Replacements in a minibinder against a cellobiose phosphotransferase IIB component

The surface the binder covers is mostly helical, with a few adjoining loops, and mixes methionine, proline and aromatic side chains with charged ones. It belongs to the IIB component of a cellobiose phosphotransferase system from Bacillota.

Target sequence, possibly one domain of the protein: MLKIVICCGAGMSSSFLAQRLQREVEKRGLQDEINVDFYPLEAAGVANAKEKLENYDVAMCCPHLKIEVNQISKMFPDLKCALYIMPPKMYGTLYFDEVIQDAKDVKEAFDKTHMIPFHFPGEENPLMIRRCEAYRNRHQHKYD

Starting design, 93 residues: GFENLSEQQKEDVIELLDIFRDHAKLQLPILKESGKKEPLKAIKDNRKTMAKMIKELGLEEVQDEFDEMYDILEEMVKNGDPEKMKELIEAFQ

Predicted complex (target, then binder):
């Protein structure tokens, strides 16, 4: 079971995005493999983040949370949940296959590296990354 | 203006416009189902992120144009009309 949490600033935006992805999980019959929940990270505050986030494998964070993600990484360098800021285009398009593939690849790499916050090679500044595709698919033109 | 930008800068602006539209479109169903409060906050947060991207790309000369687009978008969201918001987003193509 891959446990994904969607983190945005407000609760309704987080829950709407998570529900959209979770409905697709259910439509494809993937409920035994993937669970998508939400946590309104900015509204809830960074001090309580460790307790909530450690219930999940990967936090897929909205791009505007870069400051909060950096604060959590400094406060909790041993956090057992991967912190991953979605590229702005990935967040805006929210393609199911690409988001889920990135979450899987983030979890696999995080278990080996424990990098906090997590980024793929060459993606040290997520705001400058222009892909809607998962990192492994970054050279495909499927959505052009 | 836009015509004075390099070819790379023009490509960057076009991509920022795509991001603007995609981020705004995420708020249409939320505006329709839950009212204006959360979409307005999301748009203001997206506006701050866009300003950082513009600065990091050295594209500050288009910041006023993006600010104008965000001013218009925020007013449409405050009015609570998802159909006008949709029309506005499509017009930014």
């Amino acid at each position: 079971m891959l446990k994904i949490v969607i983190c945005c600033g407000a609760g309704m935006s987080s829950s709407f995005l998570a529900q959209r992805l979770q409905r697709e999980v259910e439509k494809r019959g993937l409920q035994d493999e993937i669970n998508v929940d939400f946590y309104p990270l900015e509204a809830a505050g960074v001090a309580n983040a460790k307790e909530k986030l450690e219930n999940y494998d990967v936090a897929m964070c909205c791009p505007h949370l870069k400051i909060e993600v950096n604060q959590i990484s400094k406060m909790f360098p041993d956090l057992k949940c991967a912190l991953y800021i979605m590229p702005p285009k990935m967040y805006g398009t929210l393609y199911f296959d690409e988001v889920i593939q990135d979450a899987k690849d983030v979890k696999e790499a995080f278990d080996k590296t424990h990098m906090i916050p997590f980024h793929f090679p060459g993606e040290e500044n997520p705001l400058m990354i222009r892909r809607c595709e998962a990192y492994r698919n970054r050279h495909q033109h499927k959505y052009d | 203006g836009f015509e004075n930008l390099s070819e790379q800068q023009k490509e960057d602006v076009i991509e920022l416009l795509d991001i603007f539209r995609d981020h705004a479109k995420l708020q249409l169903p939320i505006l329709k189902e839950s009212g204006k409060k959360e979409p307005l906050k999301a748009i203001k947060d997206n506006r701050k992120t866009m300003a950082k991207m513009i600065k990091e790309l050295g594209l500050e000369e288009v910041q006023d144009e993006f600010d104008e687009m965000y001013d218009i978008l925020e007013e449409m969201v405050k009015n609570g009309d998802p159909e006008k918001m949709k029309e506005l987003i499509e017009a930014f193509q």

Binder helix 1 runs across target R130, P88, K89, Y91, G92, F16 and M12. The following loop also meets target M12, and helix 2 returns over target E42, H64, N125, L127 and M128. All structures and binding effects described here are inferred by computation, not observed in experiments. Each mutant is built on and compared with the current lead, initially the starting design.

Mutant 1. L57→R replaces a helix 2 leucine that rests against target M128. The variant is predicted to behave as a poorer binder. The arginine keeps that contact and hydrogen-bonds to the backbone of target L127, but lies near target R130. Binder D12 gains a salt bridge to that R130, while binder I19 and H23 lose their packing against target P88. Charge repulsion and lost packing probably outweigh the new bonds.

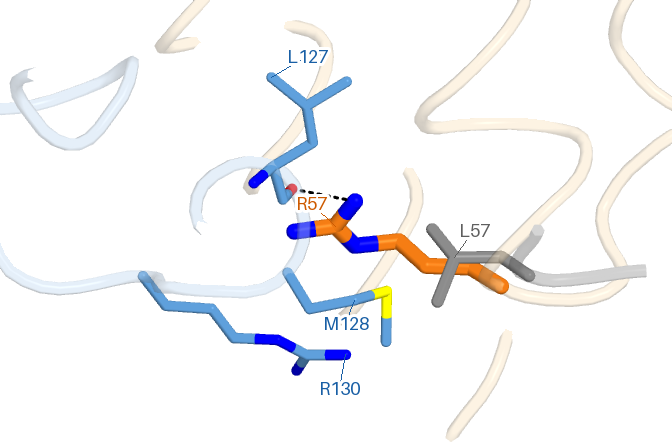
L57→R near target L127, M128 and R130, with the old side chain gray, the new one orange and target residues blue. Throughout, dashed lines are the polar contacts of just the one model drawn; only those that persist from model to model count as bonds in the text.

Mutant 2. L26→V/L57→G changes two leucines, one in helix 1 against target Y91 and G92, the other against target M128. Predicted affinity falls far below that of the current lead, and no reliable binding geometry emerges. Both replacements remove nonpolar surface, a plausible cause, but their effects cannot be separated.

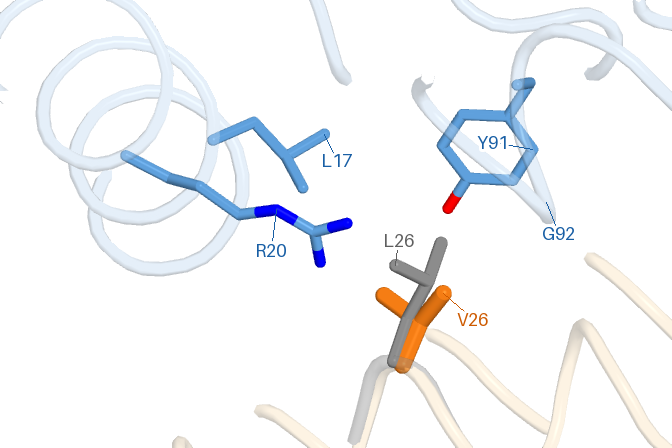
L26→V laid onto the earlier pose, with target L17, R20, Y91 and G92.

Mutant 3. H23→F/E38→I alters a helix 1 histidine that contacts target P88 and Y91, and a loop glutamate that touches target M12. The model indicates severely impaired binding, with no dependable placement of the binder. Phenylalanine cannot make the histidine's hydrogen bond to the backbone of target P88, which may matter, though either replacement could be responsible.

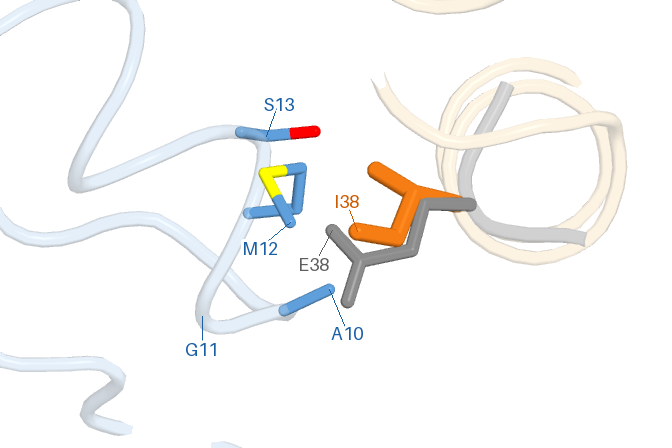
E38→I laid onto the earlier pose, with target A10, G11, M12 and S13.

Mutant 4. E38→D shortens the loop residue beside target M12 by one carbon. Following this replacement, the complex is predicted to be much less stable, and its arrangement is uncertain. Aspartate holds its charge nearer the backbone and offers less hydrocarbon, which probably suits the methionine poorly.

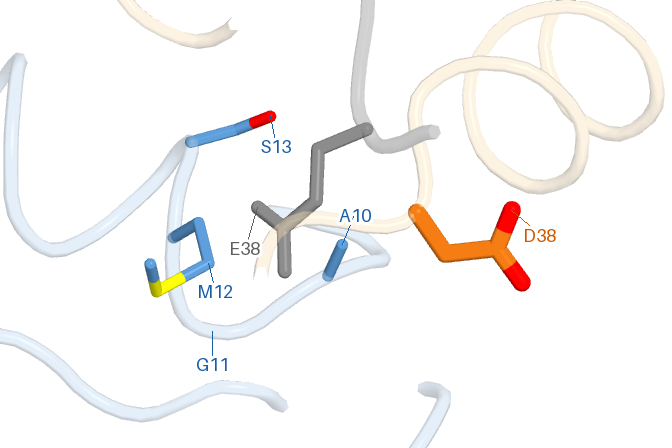
E38→D with target A10, G11, M12 and S13.

Mutant 5. L16→Q changes a helix 1 leucine that only grazes target R130. As modeled, it appears to impair binding greatly, leaving no well-defined complex. So marginal a contact does not explain the loss; the leucine may instead support the binder's own fold.

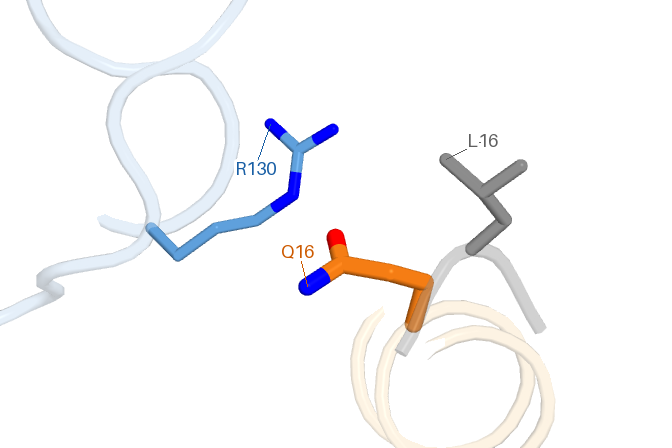
L16→Q laid onto the earlier pose, with target R130.

Mutant 6. D12→N neutralizes a helix 1 aspartate that has no persistent target contact. Bearing this replacement, the binder is expected to bind with about the same strength. The asparagine finds no steady partner either, which likely explains the indifference. The current lead keeps D12.

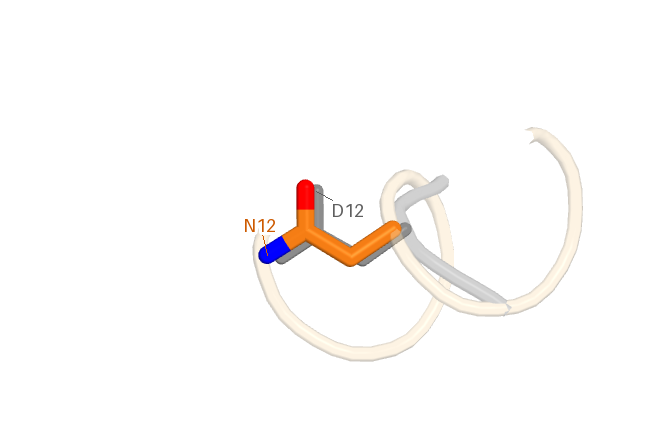
D12→N, with no target residue near enough to draw.

Mutant 7. D45→T replaces a helix 2 aspartate lying against target H64 and near the like-charged target E42. In the model, the variant behaves as a badly compromised binder that cannot be placed with confidence. Removing the apparent repulsion is not enough. Threonine, branched close to the backbone, may suit the helix or the neighboring histidine less well.

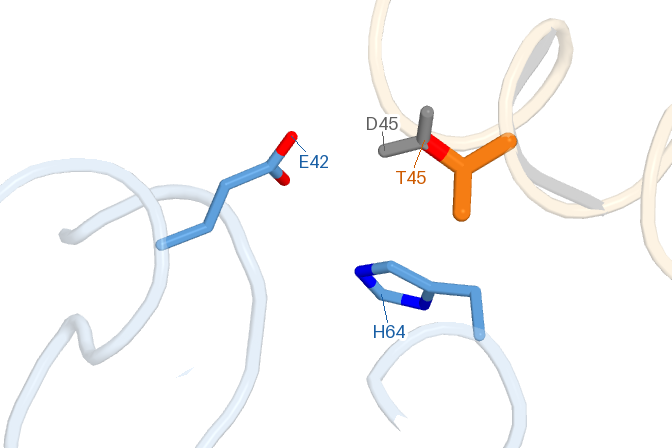
D45→T laid onto the earlier pose, with target E42 and H64.

Mutant 8. I19→R puts a long, charged side chain where a helix 1 isoleucine covers target P88. Computed affinity declines steeply from the current lead, and the binding mode is unresolved. Arginine probably sacrifices a nonpolar fit while bringing positive charge toward target K89 and R130.

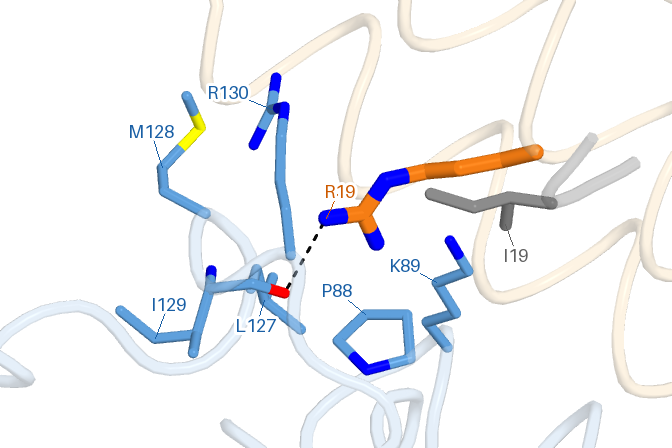
I19→R with target P88, K89 and L127 through R130.

Mutant 9. E38→V exchanges the loop glutamate beside target M12 for a small nonpolar residue. The model returns improved binding. Valine packs against both M12 and S13 of the target, and binder S34 gains contact with target F16. This patch seems to prefer hydrocarbon to charge, which fits the aspartate result and suggests, without proving, that H23→F drives the loss in mutant 3. This mutant becomes the current lead.

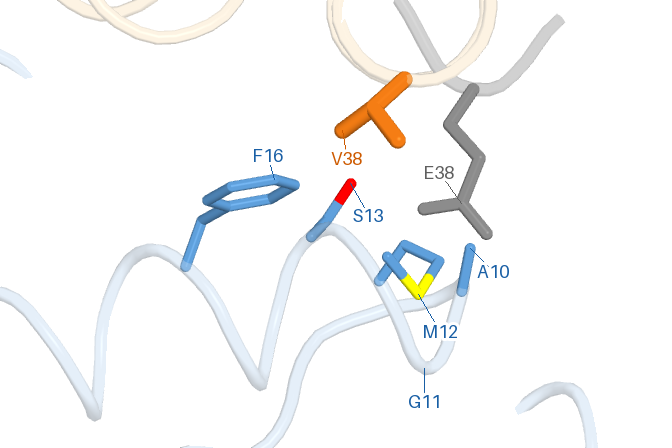
E38→V with target A10 through S13 and F16.

Mutant 10. T49→P replaces a helix 2 threonine hydrogen-bonded to the backbone of target H64. With this change, the computed complex is far less stable and has no trustworthy geometry. Proline lacks the hydroxyl and tends to break helices, and either property could account for the loss.

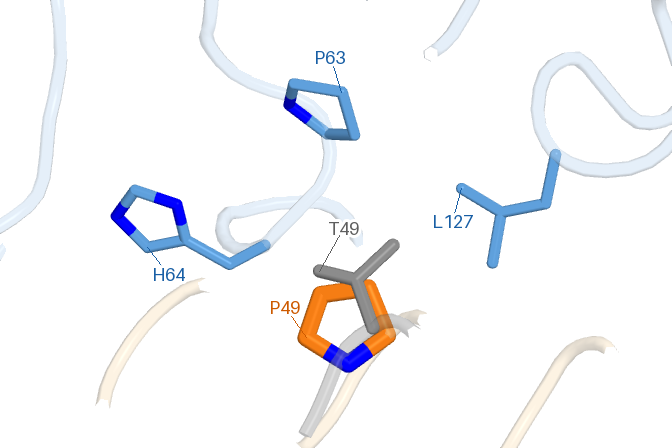
T49→P laid onto the earlier pose, with target P63, H64 and L127.

Mutant 11. Q27→N/S34→G shortens two helix 1 residues, the first brushing target Y91 and the second resting on target F16. The modeled pair appears to impair binding. Neither new residue holds a target contact, and packing is lost between binder H23 and target P88, and between binder V38 and target S13. Glycine may loosen the helix end, but neither replacement is tested alone.

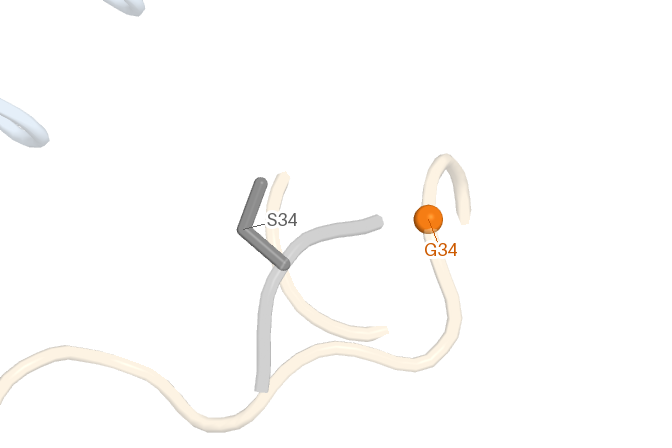
S34→G, with the old binder laid onto the new pose and no target residue near enough to draw.

Mutant 12. P29→E changes a helix 1 proline with no stable target contact in the current lead. Carrying glutamate, the binder is predicted to bind more strongly. E29 forms a salt bridge with target R20, and binder E33 gains one with target R23. In the binder loop, P39 takes over target M12 as V38 leaves target M12 and S13; binder H23 also loses its packing on target P88. The gain probably reflects charge pairing, perhaps with a more regular helix. The current lead now carries E38→V/P29→E.

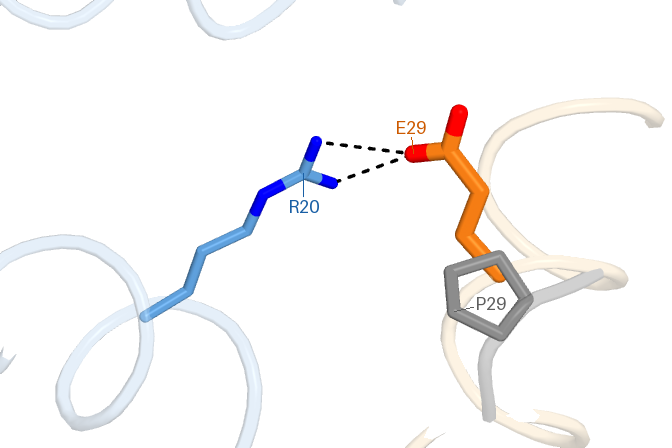
P29→E with target R20.

Mutant 13. L26→E replaces the helix 1 leucine now nestled among target L17, Y91 and G92. The variant is predicted to be a much weaker binder, with no convincing bound arrangement. Burying a carboxylate in this largely nonpolar site is likely too costly.

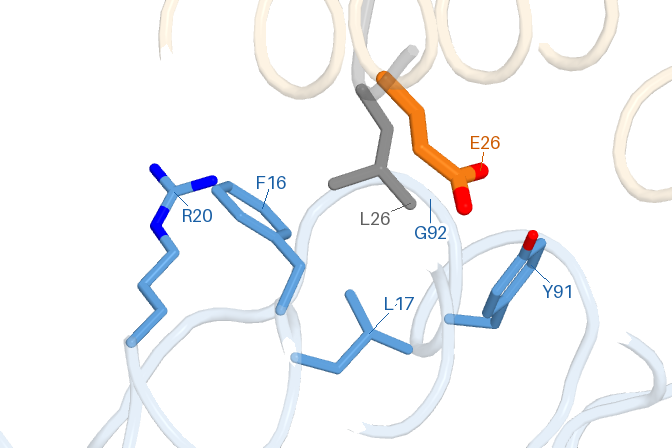
L26→E laid onto the earlier pose, with target F16, L17, R20, Y91 and G92.

Mutant 14. D45→H changes the aspartate near target E42, which now both touches and hydrogen-bonds to target H64. Predicted affinity declines from the current lead. The histidine contacts target G9 and H64 and hydrogen-bonds to target E42 and H64, but binder T49 loses its bond to the backbone of target H64. The bulkier ring may displace its neighbor. Taken with the threonine result, this suggests that aspartate fits here despite the nearby negative charge.

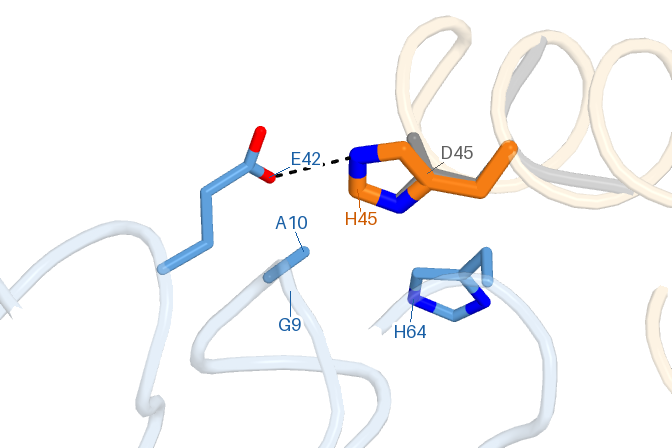
D45→H with target G9, A10, E42 and H64.

Mutant 15. E33→Y replaces the helix 1 glutamate paired with target R23. The model output is greatly impaired binding. Tyrosine lies against target F16, and the salt bridge is gone. Binder V38 regains target M12 and S13, and binder E56 meets target M128, but binder D22, P39 and T49 lose their links to target K89, M12 and H64, respectively. The added packing apparently cannot make up for the lost polar bonds.

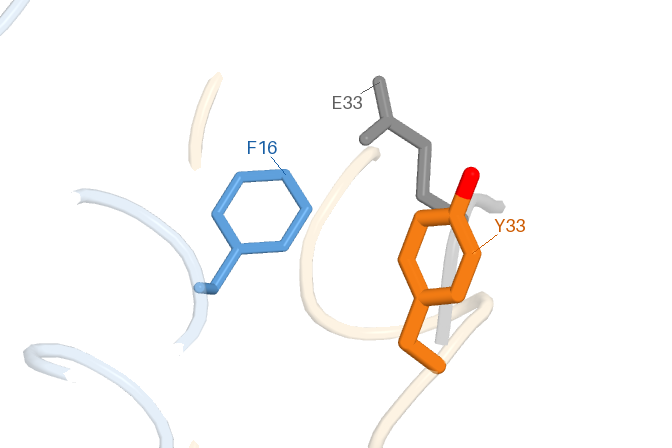
E33→Y with target F16, the old binder laid onto the new pose.

Mutant 16. E15→F/A51→N changes a helix 1 glutamate that touches and forms a salt bridge with target R130, and a helix 2 alanine with no lasting target contact. Following both replacements, the complex is predicted to be more stable. F15 lies against target R130, while N51 has no steady partner on the target. Binder D12 gains a salt bridge to target R130, and binder I19 and M53 add packing on target K89 and M128, respectively. An aromatic ring against the arginine, with D12 supplying the countercharge, may explain the gain, although neither replacement is isolated. Both are kept.

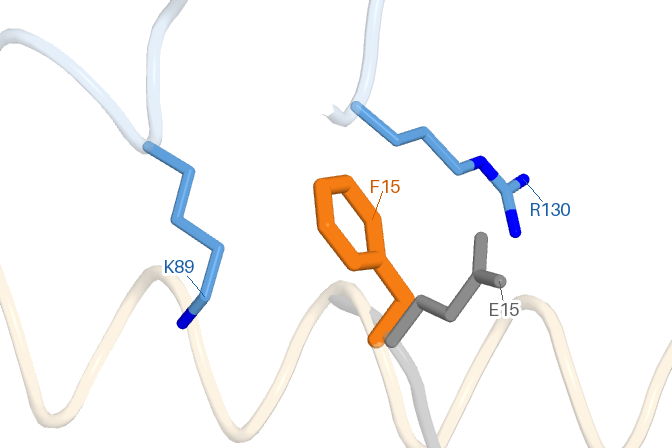
E15→F with target K89 and R130.

The best design is mutant 16, which carries E15→F/P29→E/E38→V/A51→N. It is predicted to bind far better than the starting design, through a confidently modeled interface.

Final sequence: GFENLSEQQKEDVIFLLDIFRDHAKLQLEILKESGKKVPLKAIKDNRKTMNKMIKELGLEEVQDEFDEMYDILEEMVKNGDPEKMKELIEAFQ

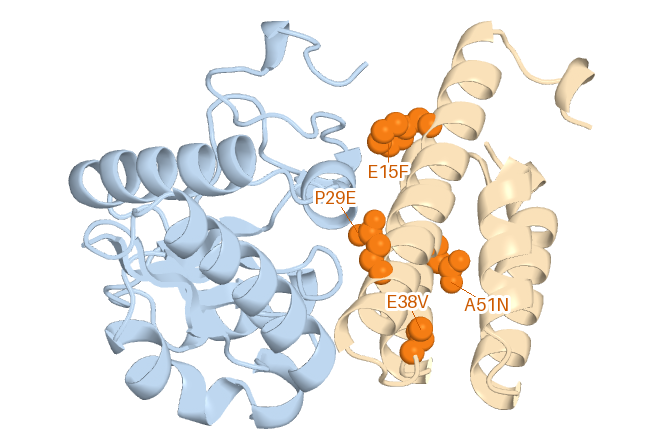
The whole final complex, with the target pale blue, the binder pale orange and the side chains that differ from the start as orange spheres.

For this target, the predictions favor a nonpolar center on binder helix 1: I19 on target P88, L26 on target L17 and Y91, and I30 on target F16, with H23 bonded to the target P88 backbone. Acidic residues flank it, with binder E29 and E33 facing target R20 and R23, D22 facing target K89, and D12 joining the aromatic F15 at target R130. In the binder loop, valine is favored over an acid at position 38, although P39 holds target M12 in the final model.

On helix 2, the favored design keeps the small polar D45 and T49 at target H64, K41 opposite target E42, and the nonpolar M53 and L57 against target M128. The predictions argue against arginine at binder positions 19 and 57, glutamate at 26, glutamine at 16, proline at 49, and trading the salt bridge at 33 for aromatic packing. Extra contacts at one position appear to be of little use when they cost the polar bonds around it.